# Antibody Fv variants against a DUF1876 domain-containing protein

The site on this DUF1876 domain-containing protein from Actinomycetota presents two kinds of chemistry at once. Its strands carry threonines, histidines and glutamates among a few hydrophobic side chains, while its helical part sets an arginine among aspartates. A binder must cover these polar groups and replace the hydrogen bonds they would otherwise make with water.

Target sequence: MTHTWNVTVQLFDADDLVREGRLTTAHAVLTTSAGTTLEAHGEARRNPDDPPVPEIGEELATARALRDLADRLLAATSDDIAAFEHHPVHLDA

Starting Fv: VH: QVQLVQSGAEVKKPGASVKVSCKASGYTFTTYFIHWVRQAPGQGLEWMGYIFPENGVTKYNEKFRGKATMTSDTSASTAYMELSSLRSDDTAVYYCARISRPSNALGYWGQGTTVTVSS VL: DIVMTQSPSTLSASVGDRVTITCKASQDIRKYLAWYQQKPGKAPKLLISDASTLESGVPSRFSGSGSGTEFTLTISSLQPDDFATYFCQQNLYQPWTFGQGTKLEIK

This is the structural model for those sequences.
Amino acid sequence: MTHTWNVTVQLFDADDLVREGRLTTAHAVLTTSAGTTLEAHGEARRNPDDPPVPEIGEELATARALRDLADRLLAATSDDIAAFEHHPVHLDA
Amino acid sequence: QVQLVQSGAEVKKPGASVKVSCKASGYTFTTYFIHWVRQAPGQGLEWMGYIFPENGVTKYNEKFRGKATMTSDTSASTAYMELSSLRSDDTAVYYCARISRPSNALGYWGQGTTVTVSS
Amino acid sequence: DIVMTQSPSTLSASVGDRVTITCKASQDIRKYLAWYQQKPGKAPKLLISDASTLESGVPSRFSGSGSGTEFTLTISSLQPDDFATYFCQQNLYQPWTFGQGTKLEIK
Repeated sequence: MTHTWNVTVQLFDADDLVREGRLTTAHAVLTTSAGTTLEAHGEARRNPDDPPVPEIGEELATARALRDLADRLLAATSDDIAAFEHHPVHLDA
Repeated sequence: QVQLVQSGAEVKKPGASVKVSCKASGYTFTTYFIHWVRQAPGQGLEWMGYIFPENGVTKYNEKFRGKATMTSDTSASTAYMELSSLRSDDTAVYYCARISRPSNALGYWGQGTTVTVSS
Repeated sequence: DIVMTQSPSTLSASVGDRVTITCKASQDIRKYLAWYQQKPGKAPKLLISDASTLESGVPSRFSGSGSGTEFTLTISSLQPDDFATYFCQQNLYQPWTFGQGTKLEIK
């Protein structure tokens, strides 16, 4: 049986006049076939002196969002195992 | 600008139900979870769960499973939480909230809806 | 469920004081801790996310530190506007859980 899980990443670029430079944020949502839905975020700042290549900030923000999502998925797995085995479980990646 | 505007205060008798609304504006409603948080009088905050309006999937804190039902209406950009079989210890302020984009924490909050259950 | 324990429960302080509030998690939550300020009759206001990231518009006298199981919120020079109740919250494991609160009162 094949199960499909979906990850959607929404990217936002903006000038950050307060901190100077560009701020890229990524919003990630995982939806599993079993109904688990997780929300995660990442950000990247680009020095105003760097070339204005949006893909670099987007790649880094996305990578950080996916890392955040992985942490949250591992935490959700710990909760699922604990419920099944009727005792606390802690998992590290 | 992101806003969450909740329905007004409710006074109910034990055994009744109540449905609290949370109308969202200033962002694409379907792309973010709406969380619900409870605060009993003079007490701390309790996370009740969330709904993801994109697909209607919910997650409940087990403490509130069977008590709370979370739904949304994407055409109205509104999330709802219904509390059933009300008891006096359901008296609380109920908040809807959304995480802030550069942060993993609840940065946007509704103004709160006071539900009072009295005999 | 992860228990978040704040200390102290009540703190009396004067304007100008340096104030520290601690939050302990019952298990490792890495950086996934937020601090909120709440005044009577108002919704909570997010101050700090990811243990140490200051939210936009929050005064720089607020700072957060810690990771794993022990975290602190510090107000470097207390102002009249800072008298409120403060909550920590972990957002890594579900259910998300809050500390019981620390009420900061004028001495």

Numbering is sequential along each chain. Binder residues carry the prefix VH or VL, and unprefixed residues belong to the target. All structures and binding outcomes here are computational estimates, and none has been measured.

Initially, VH lies mainly over the strands, around T37, E39 and H41, while VL meets the helical residues from D68 to D79. Each variant is made from and compared with the reference, the best design so far.

## VH Y32->D

VH Y32->D is predicted to bind worse than the starting design. The CDR-H1 tyrosine rests against the target's H27, whereas the aspartate cannot be placed reliably. Losing an aromatic contact and bringing a negative charge toward an acidic surface are both plausible costs.

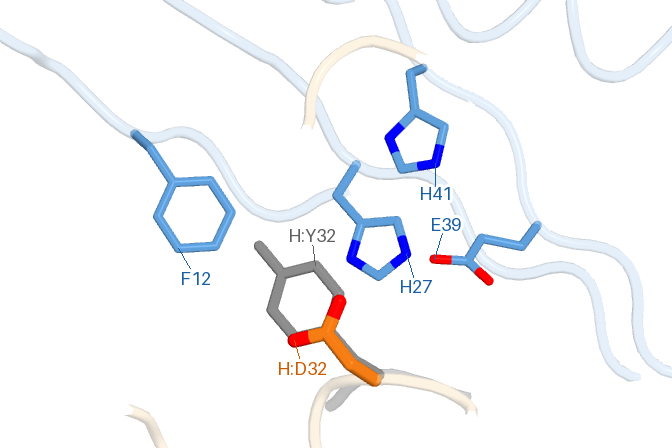
VH Y32->D near F12, H27, E39 and H41, with the old side chain in gray, the new one in orange and target residues in blue. Here and below, any dashes link polar atoms that lie close in one sampled model; the text goes by what most predictions agree on, which may be fewer bonds.

## VH R101->D

VH R101->D is computed to be neutral, and the reference stands. The CDR-H3 arginine lies against F12 and T25, while the aspartate only grazes T25 and H41. Tolerance of a charge reversal suggests that neither the positive charge nor that packing contributes much.

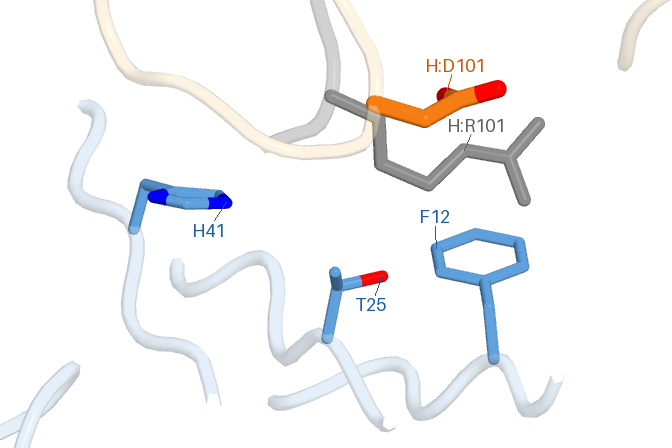
VH R101->D beside target residues F12, T25 and H41.

## VH S100->H / VL N91->W

The pair VH S100->H / VL N91->W is computed to be strongly unfavorable. In the reference, VH S100 in CDR-H3 brushes H41, and VL N91 in CDR-L3 hydrogen-bonds to R72 through both backbone and side chain. Neither replacement has a well-defined position. The larger rings may crowd the interface, but this variant cannot apportion the loss between them.

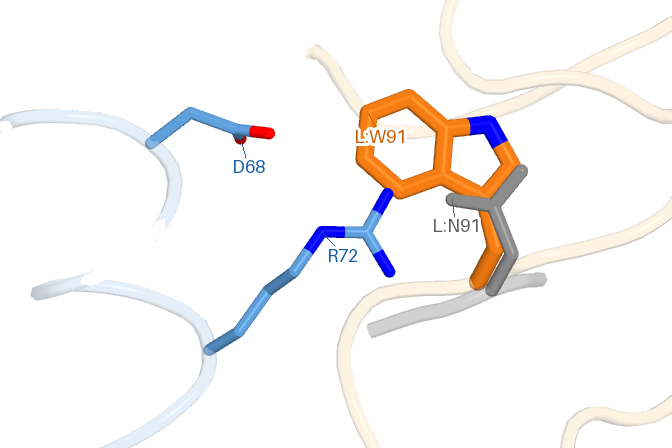
VL N91->W with target residues D68 and R72.

## VH Y50->N

With VH Y50->N, predicted binding is about the same, so the tyrosine stays. Its hydrogen bond from CDR-H2 to the T37 backbone disappears, and the asparagine finds no lasting partner. VH F33 also loses its L38 packing and its backbone bond to E39, and VL N91 loses one bond to R72. The contacts do not explain why these losses cost so little.

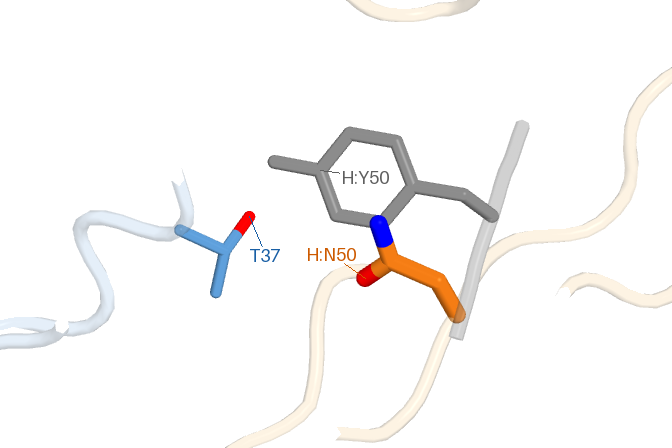
VH Y50->N next to target residue T37.

## VH I99->S

VH I99->S is predicted to bind better and becomes the reference. The CDR-H3 isoleucine presses against E39 and H41, two polar strand residues, whereas serine forms a hydrogen bond with H41. VH S100, VH S103 and VH N104 each gain a backbone hydrogen bond to H41 as well. The smaller side chain probably lets the loop settle around the histidine.

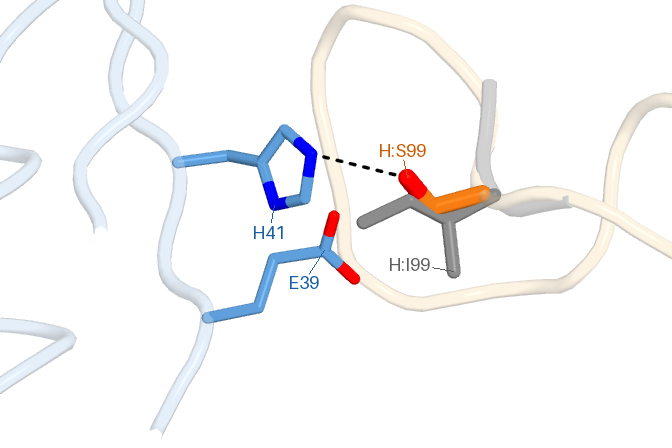
VH I99->S facing target residues E39 and H41.

## VH N104->S

Predicted binding is far worse with VH N104->S. This CDR-H3 asparagine hydrogen-bonds to the E39 backbone, bonds to H41 through both backbone and side chain, and lies against H41 and R72. It thus links the strand and helical parts of the site. The serine has no reliable placement and may be too short to sustain that network.

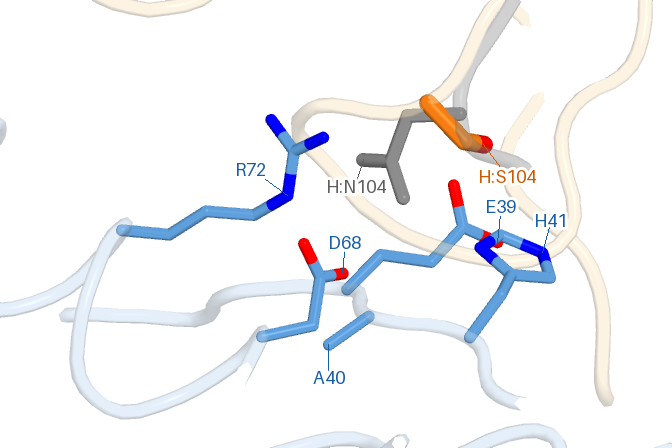
VH N104->S, laid onto the reference pose, with E39, A40, H41, D68 and R72.

## VL Y32->G

VL Y32->G is computed to be unfavorable. The CDR-L1 tyrosine hydrogen-bonds to D68 and D71 while covering D71 and R72, a combination of hydroxyl and ring well suited to a charged helical surface. Glycine keeps none of these contacts. New packing of VH P102 on E43 and VH N104 on E39 apparently fails to compensate.

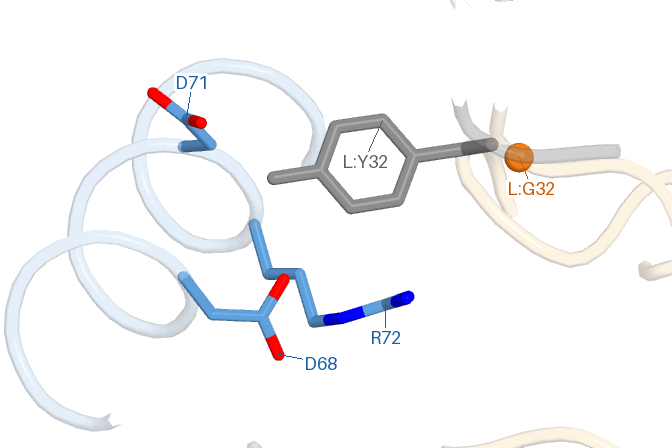
VL Y32->G opposite target residues D68, D71 and R72.

## VH N104->R / VL Q94->I

The variant VH N104->R / VL Q94->I is predicted to bind far worse. It replaces the asparagine that engages E39, H41 and R72, along with a CDR-L3 glutamine whose backbone bonds to D79. Neither new residue can be located with confidence. A long cation near R72 is a plausible cause, although the two mutations are not separated here.

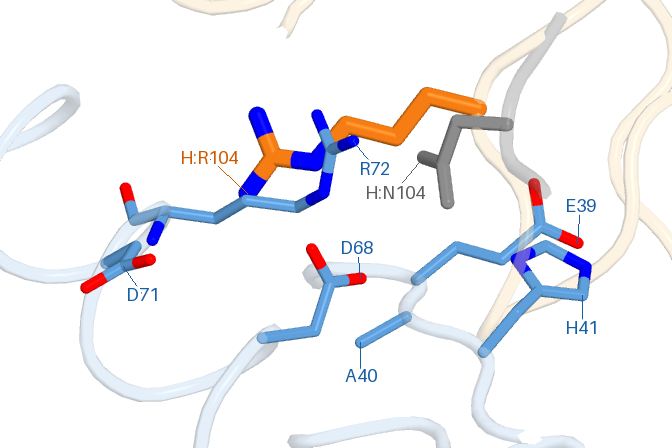
VH N104->R, overlaid on the reference pose, among E39, H41, D68, D71 and R72.

## VL Q94->N

VL Q94->N leaves predicted binding essentially unchanged and is not carried forward. The glutamine's backbone hydrogen bond to D79 is lost, and the shorter asparagine makes no persistent contact. That bond appears dispensable.

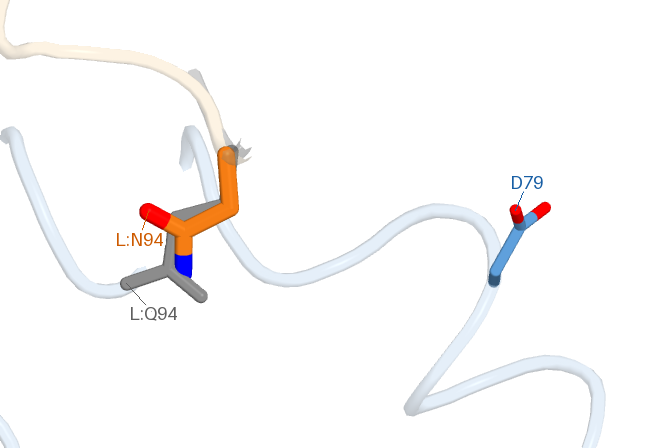
VL Q94->N near target residue D79.

## VH S100->F

VH S100->F is computed to be highly unfavorable. The reference serine bonds to H41 through its backbone, while the position of the phenylalanine is uncertain. A backbone contact can still depend on side-chain size, since a ring may keep the loop from approaching the strand. The earlier pair containing VH S100->H is consistent with this reading.

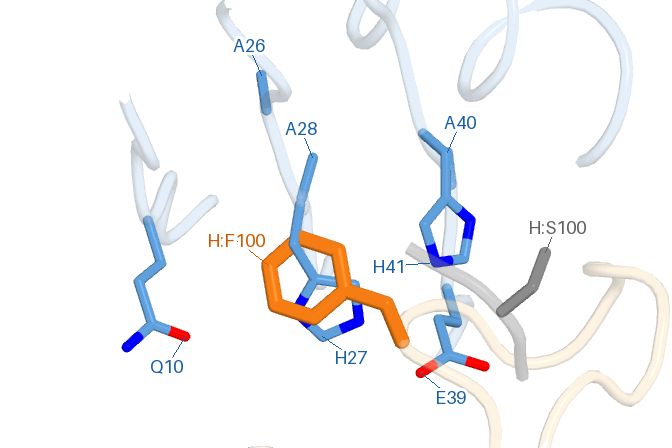
VH S100->F, laid onto the reference pose, with Q10, H27, E39 and H41.

## VH S99->N

The mutation VH S99->N is predicted to make binding much worse. Asparagine still hydrogen-bonds to H41, but VH S100 and VH N104 lose their backbone bonds to that histidine, and VH N104 no longer packs against it. VL L92 gains a contact with D71. Like isoleucine, asparagine seems too large for a close fit of the loop, so polarity alone is insufficient here.

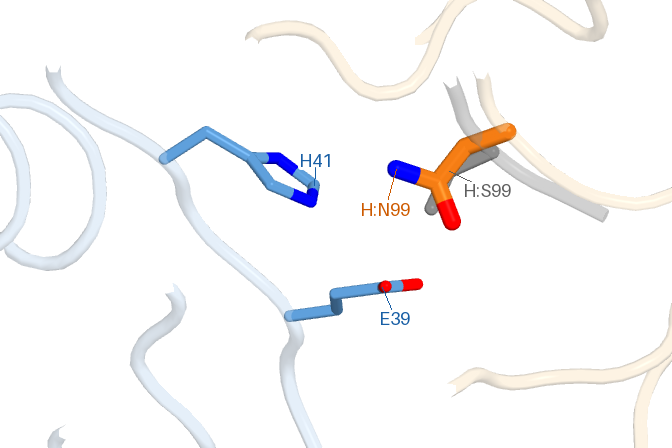
VH S99->N beside target residues E39 and H41.

## VH P102->S

VH P102->S is computed to be favorable and joins VH I99->S in the reference. The CDR-H3 proline only skims H41 and E43, whereas serine sits against E43 and hydrogen-bonds to it. VH T31 gains packing on Q10, while VH R101 loses its packing on F12 and VH N104 its packing on H41. The benefit may come from offering the glutamate a donor, which proline lacks, or from freeing the loop backbone.

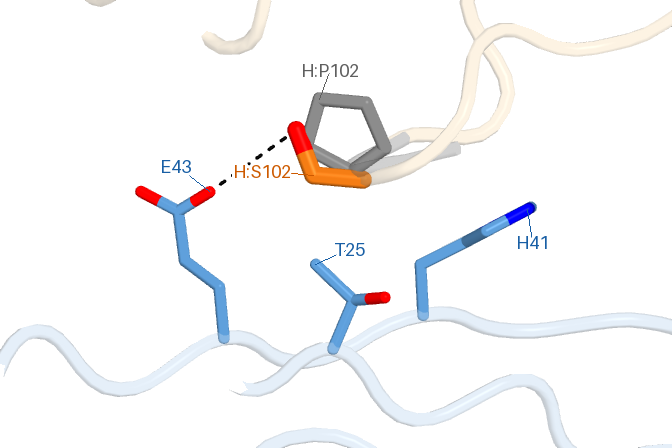
VH P102->S with target residues T25, H41 and E43.

## VH R101->D / VL N91->D

Together, VH R101->D / VL N91->D are computed to be neutral, and neither is kept. VH position 101 makes only glancing contacts with either residue. VL D91 retains the backbone bond to R72 and turns the side-chain hydrogen bond into a salt bridge. The cost of stripping water from a carboxylate may offset that attraction, though the two mutations could also mask each other.

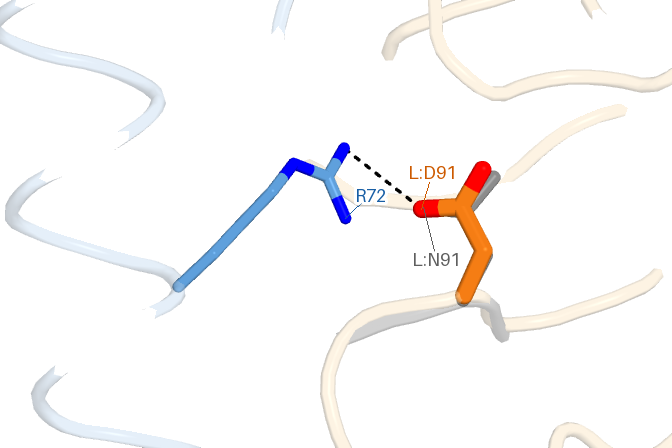
VL N91->D facing target residue R72.

## VH V57->S / VH K59->N

The CDR-H2 pair VH V57->S / VH K59->N is predicted to bind about as well as the reference, which is retained. Where valine brushes G35 and T37, serine hydrogen-bonds to the G35 backbone and to T37, and also rests against T37. VH N59 gives up the lysine's faint contact with D80. Elsewhere, VH F33 gains packing on V29 and VL L92 on R72. The added contacts bring no clear net benefit, perhaps because the new hydrogen bonds merely replace bonds to water.

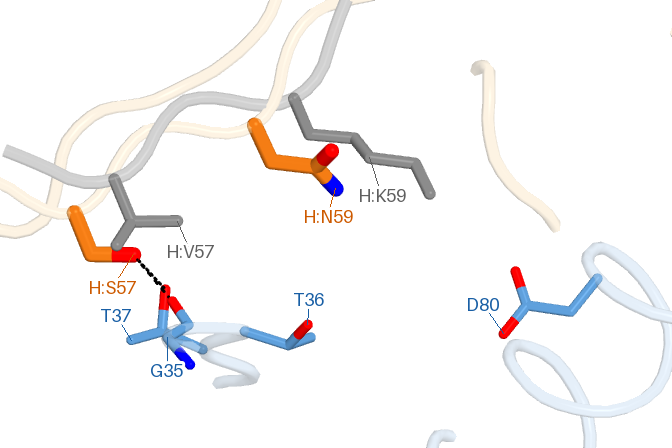
VH V57->S / VH K59->N with target residues G35, T36, T37 and D80.

## VH N104->K

VH N104->K is computed to be strongly unfavorable. The asparagine bonds to E39 and H41 and leans on R72, while the lysine adopts no dependable position. Lysine cannot both donate and accept hydrogen bonds as an amide does, and its length and charge probably fit poorly beside R72. This agrees with the earlier variant containing arginine here.

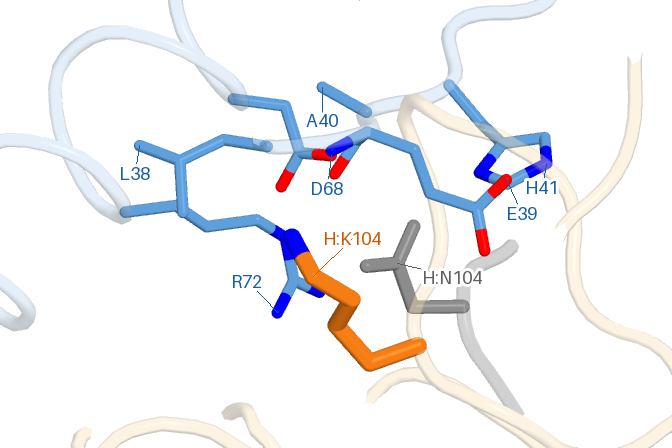
VH N104->K, overlaid on the reference pose, near L38, E39, H41, D68 and R72.

## VH V57->Y / VH S99->A

VH V57->Y / VH S99->A is predicted to bind better, and both mutations enter the reference. Tyrosine lies across T36 and T37, offering the strand a broad surface where valine hardly reaches G35 and T37. Alanine gives up the serine's hydrogen bond to H41 and only lightly touches E39 and H41, and VH Y50 loses its bond to the T37 backbone. This comparison alone credits neither mutation, but it suggests that a small residue at VH position 99 can do without a hydroxyl.

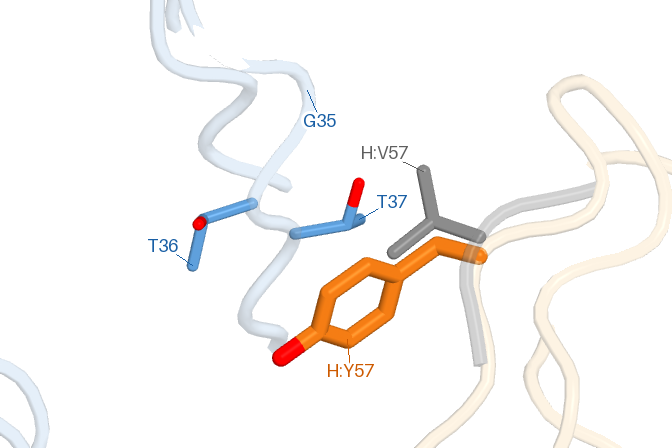
VH V57->Y alongside target residues G35, T36 and T37.

## VH Y57->V

The reversion VH Y57->V, with VH A99 left in place, is computed to be unfavorable. Packing on T36 and T37 gives way to marginal contact with G35 and T37, and VH N104 loses its packing on E39, although VH Y50 recovers its bond to the T37 backbone. This isolates the tyrosine as a contributor, probably through its coverage of the two threonines, and it stays.

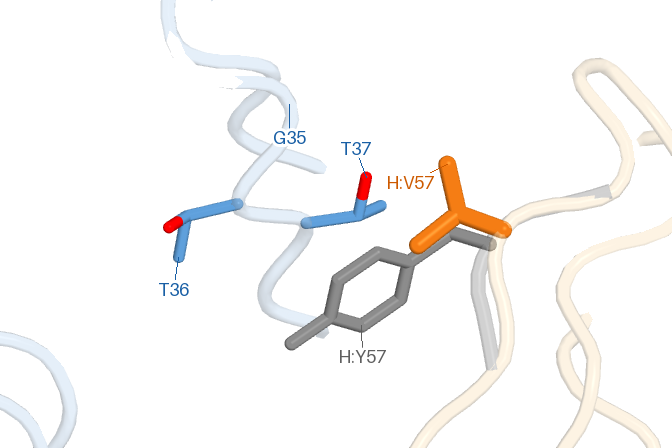
VH Y57->V alongside target residues G35, T36 and T37.

## VH S102->P / VH N104->G

The variant VH S102->P / VH N104->G is predicted to bind worse. Proline contacts E43 much as serine does in this reference, but glycine keeps only the backbone bond to H41 from the asparagine's network. VH S100 loses its backbone bond to H41 and VL N91 one bond to R72, while VH R101 gains packing on F12 and T25. Either mutation could contribute. The contacts leave unclear why the penalty is milder than that of VH N104->S.

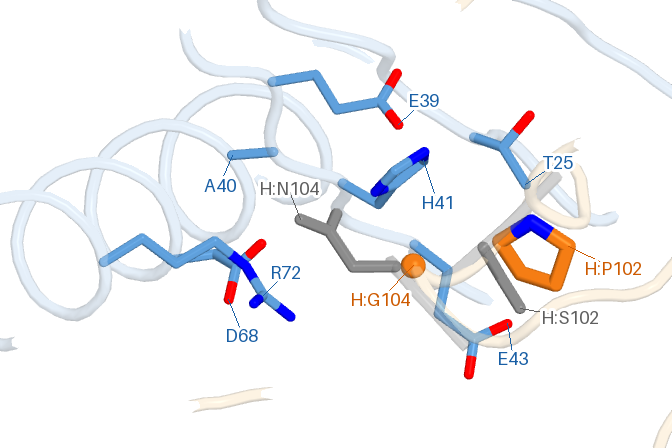
VH S102->P / VH N104->G with target residues T25, E39, H41, E43 and R72.

## The resulting design and what the target favors

The best design overall carries VH V57->Y / VH I99->A / VH P102->S. It is predicted to bind far better than the starting design, and its interface is modelled with confidence.

Final Fv: VH: QVQLVQSGAEVKKPGASVKVSCKASGYTFTTYFIHWVRQAPGQGLEWMGYIFPENGYTKYNEKFRGKATMTSDTSASTAYMELSSLRSDDTAVYYCARASRSSNALGYWGQGTTVTVSS VL: DIVMTQSPSTLSASVGDRVTITCKASQDIRKYLAWYQQKPGKAPKLLISDASTLESGVPSRFSGSGSGTEFTLTISSLQPDDFATYFCQQNLYQPWTFGQGTKLEIK

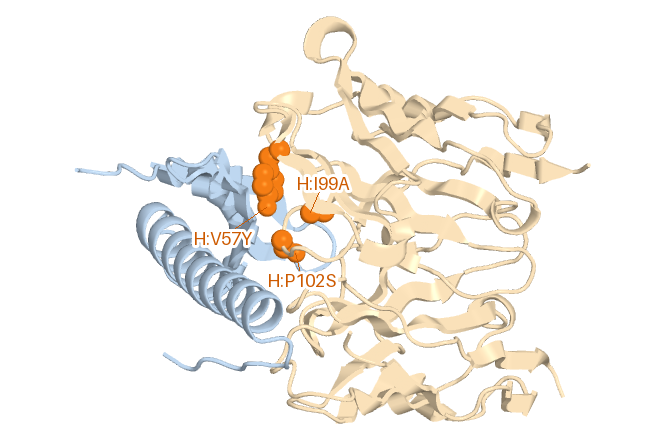
The whole final complex, with the target in pale blue, the binder in pale orange and the side chains that differ from the start as orange spheres.

The predictions favor a CDR-H3 that fits closely around H41 and engages it through backbone hydrogen bonds. That fit appears to need serine or alanine at VH position 99, a small residue such as serine at VH position 100, and asparagine at VH position 104 to connect E39, H41 and R72. Serine is preferred to proline at VH position 102, beside E43.

Around this polar center, the predictions favor tyrosines: VH Y32 on H27, VH Y57 on T36 and T37, and VL Y32 at D68, D71 and R72. VL N91 also holds R72, and aspartate is tolerated there in one paired variant. VH F33 and VH F52 on the strands, VL R30 at D71, and VL Y93 at A75, D79 and H90 add modelled contacts, although no variant tests them.

The changes to avoid are added bulk at VH positions 99 and 100, shorter or positively charged replacements for VH N104, and removal of the three favored tyrosines. VH positions 50 and 101 and VL position 94 each tolerate a substitution without benefit. An extra hydrogen bond or salt bridge does not reliably improve predicted binding, and preserving the fit around H41 appears to matter more.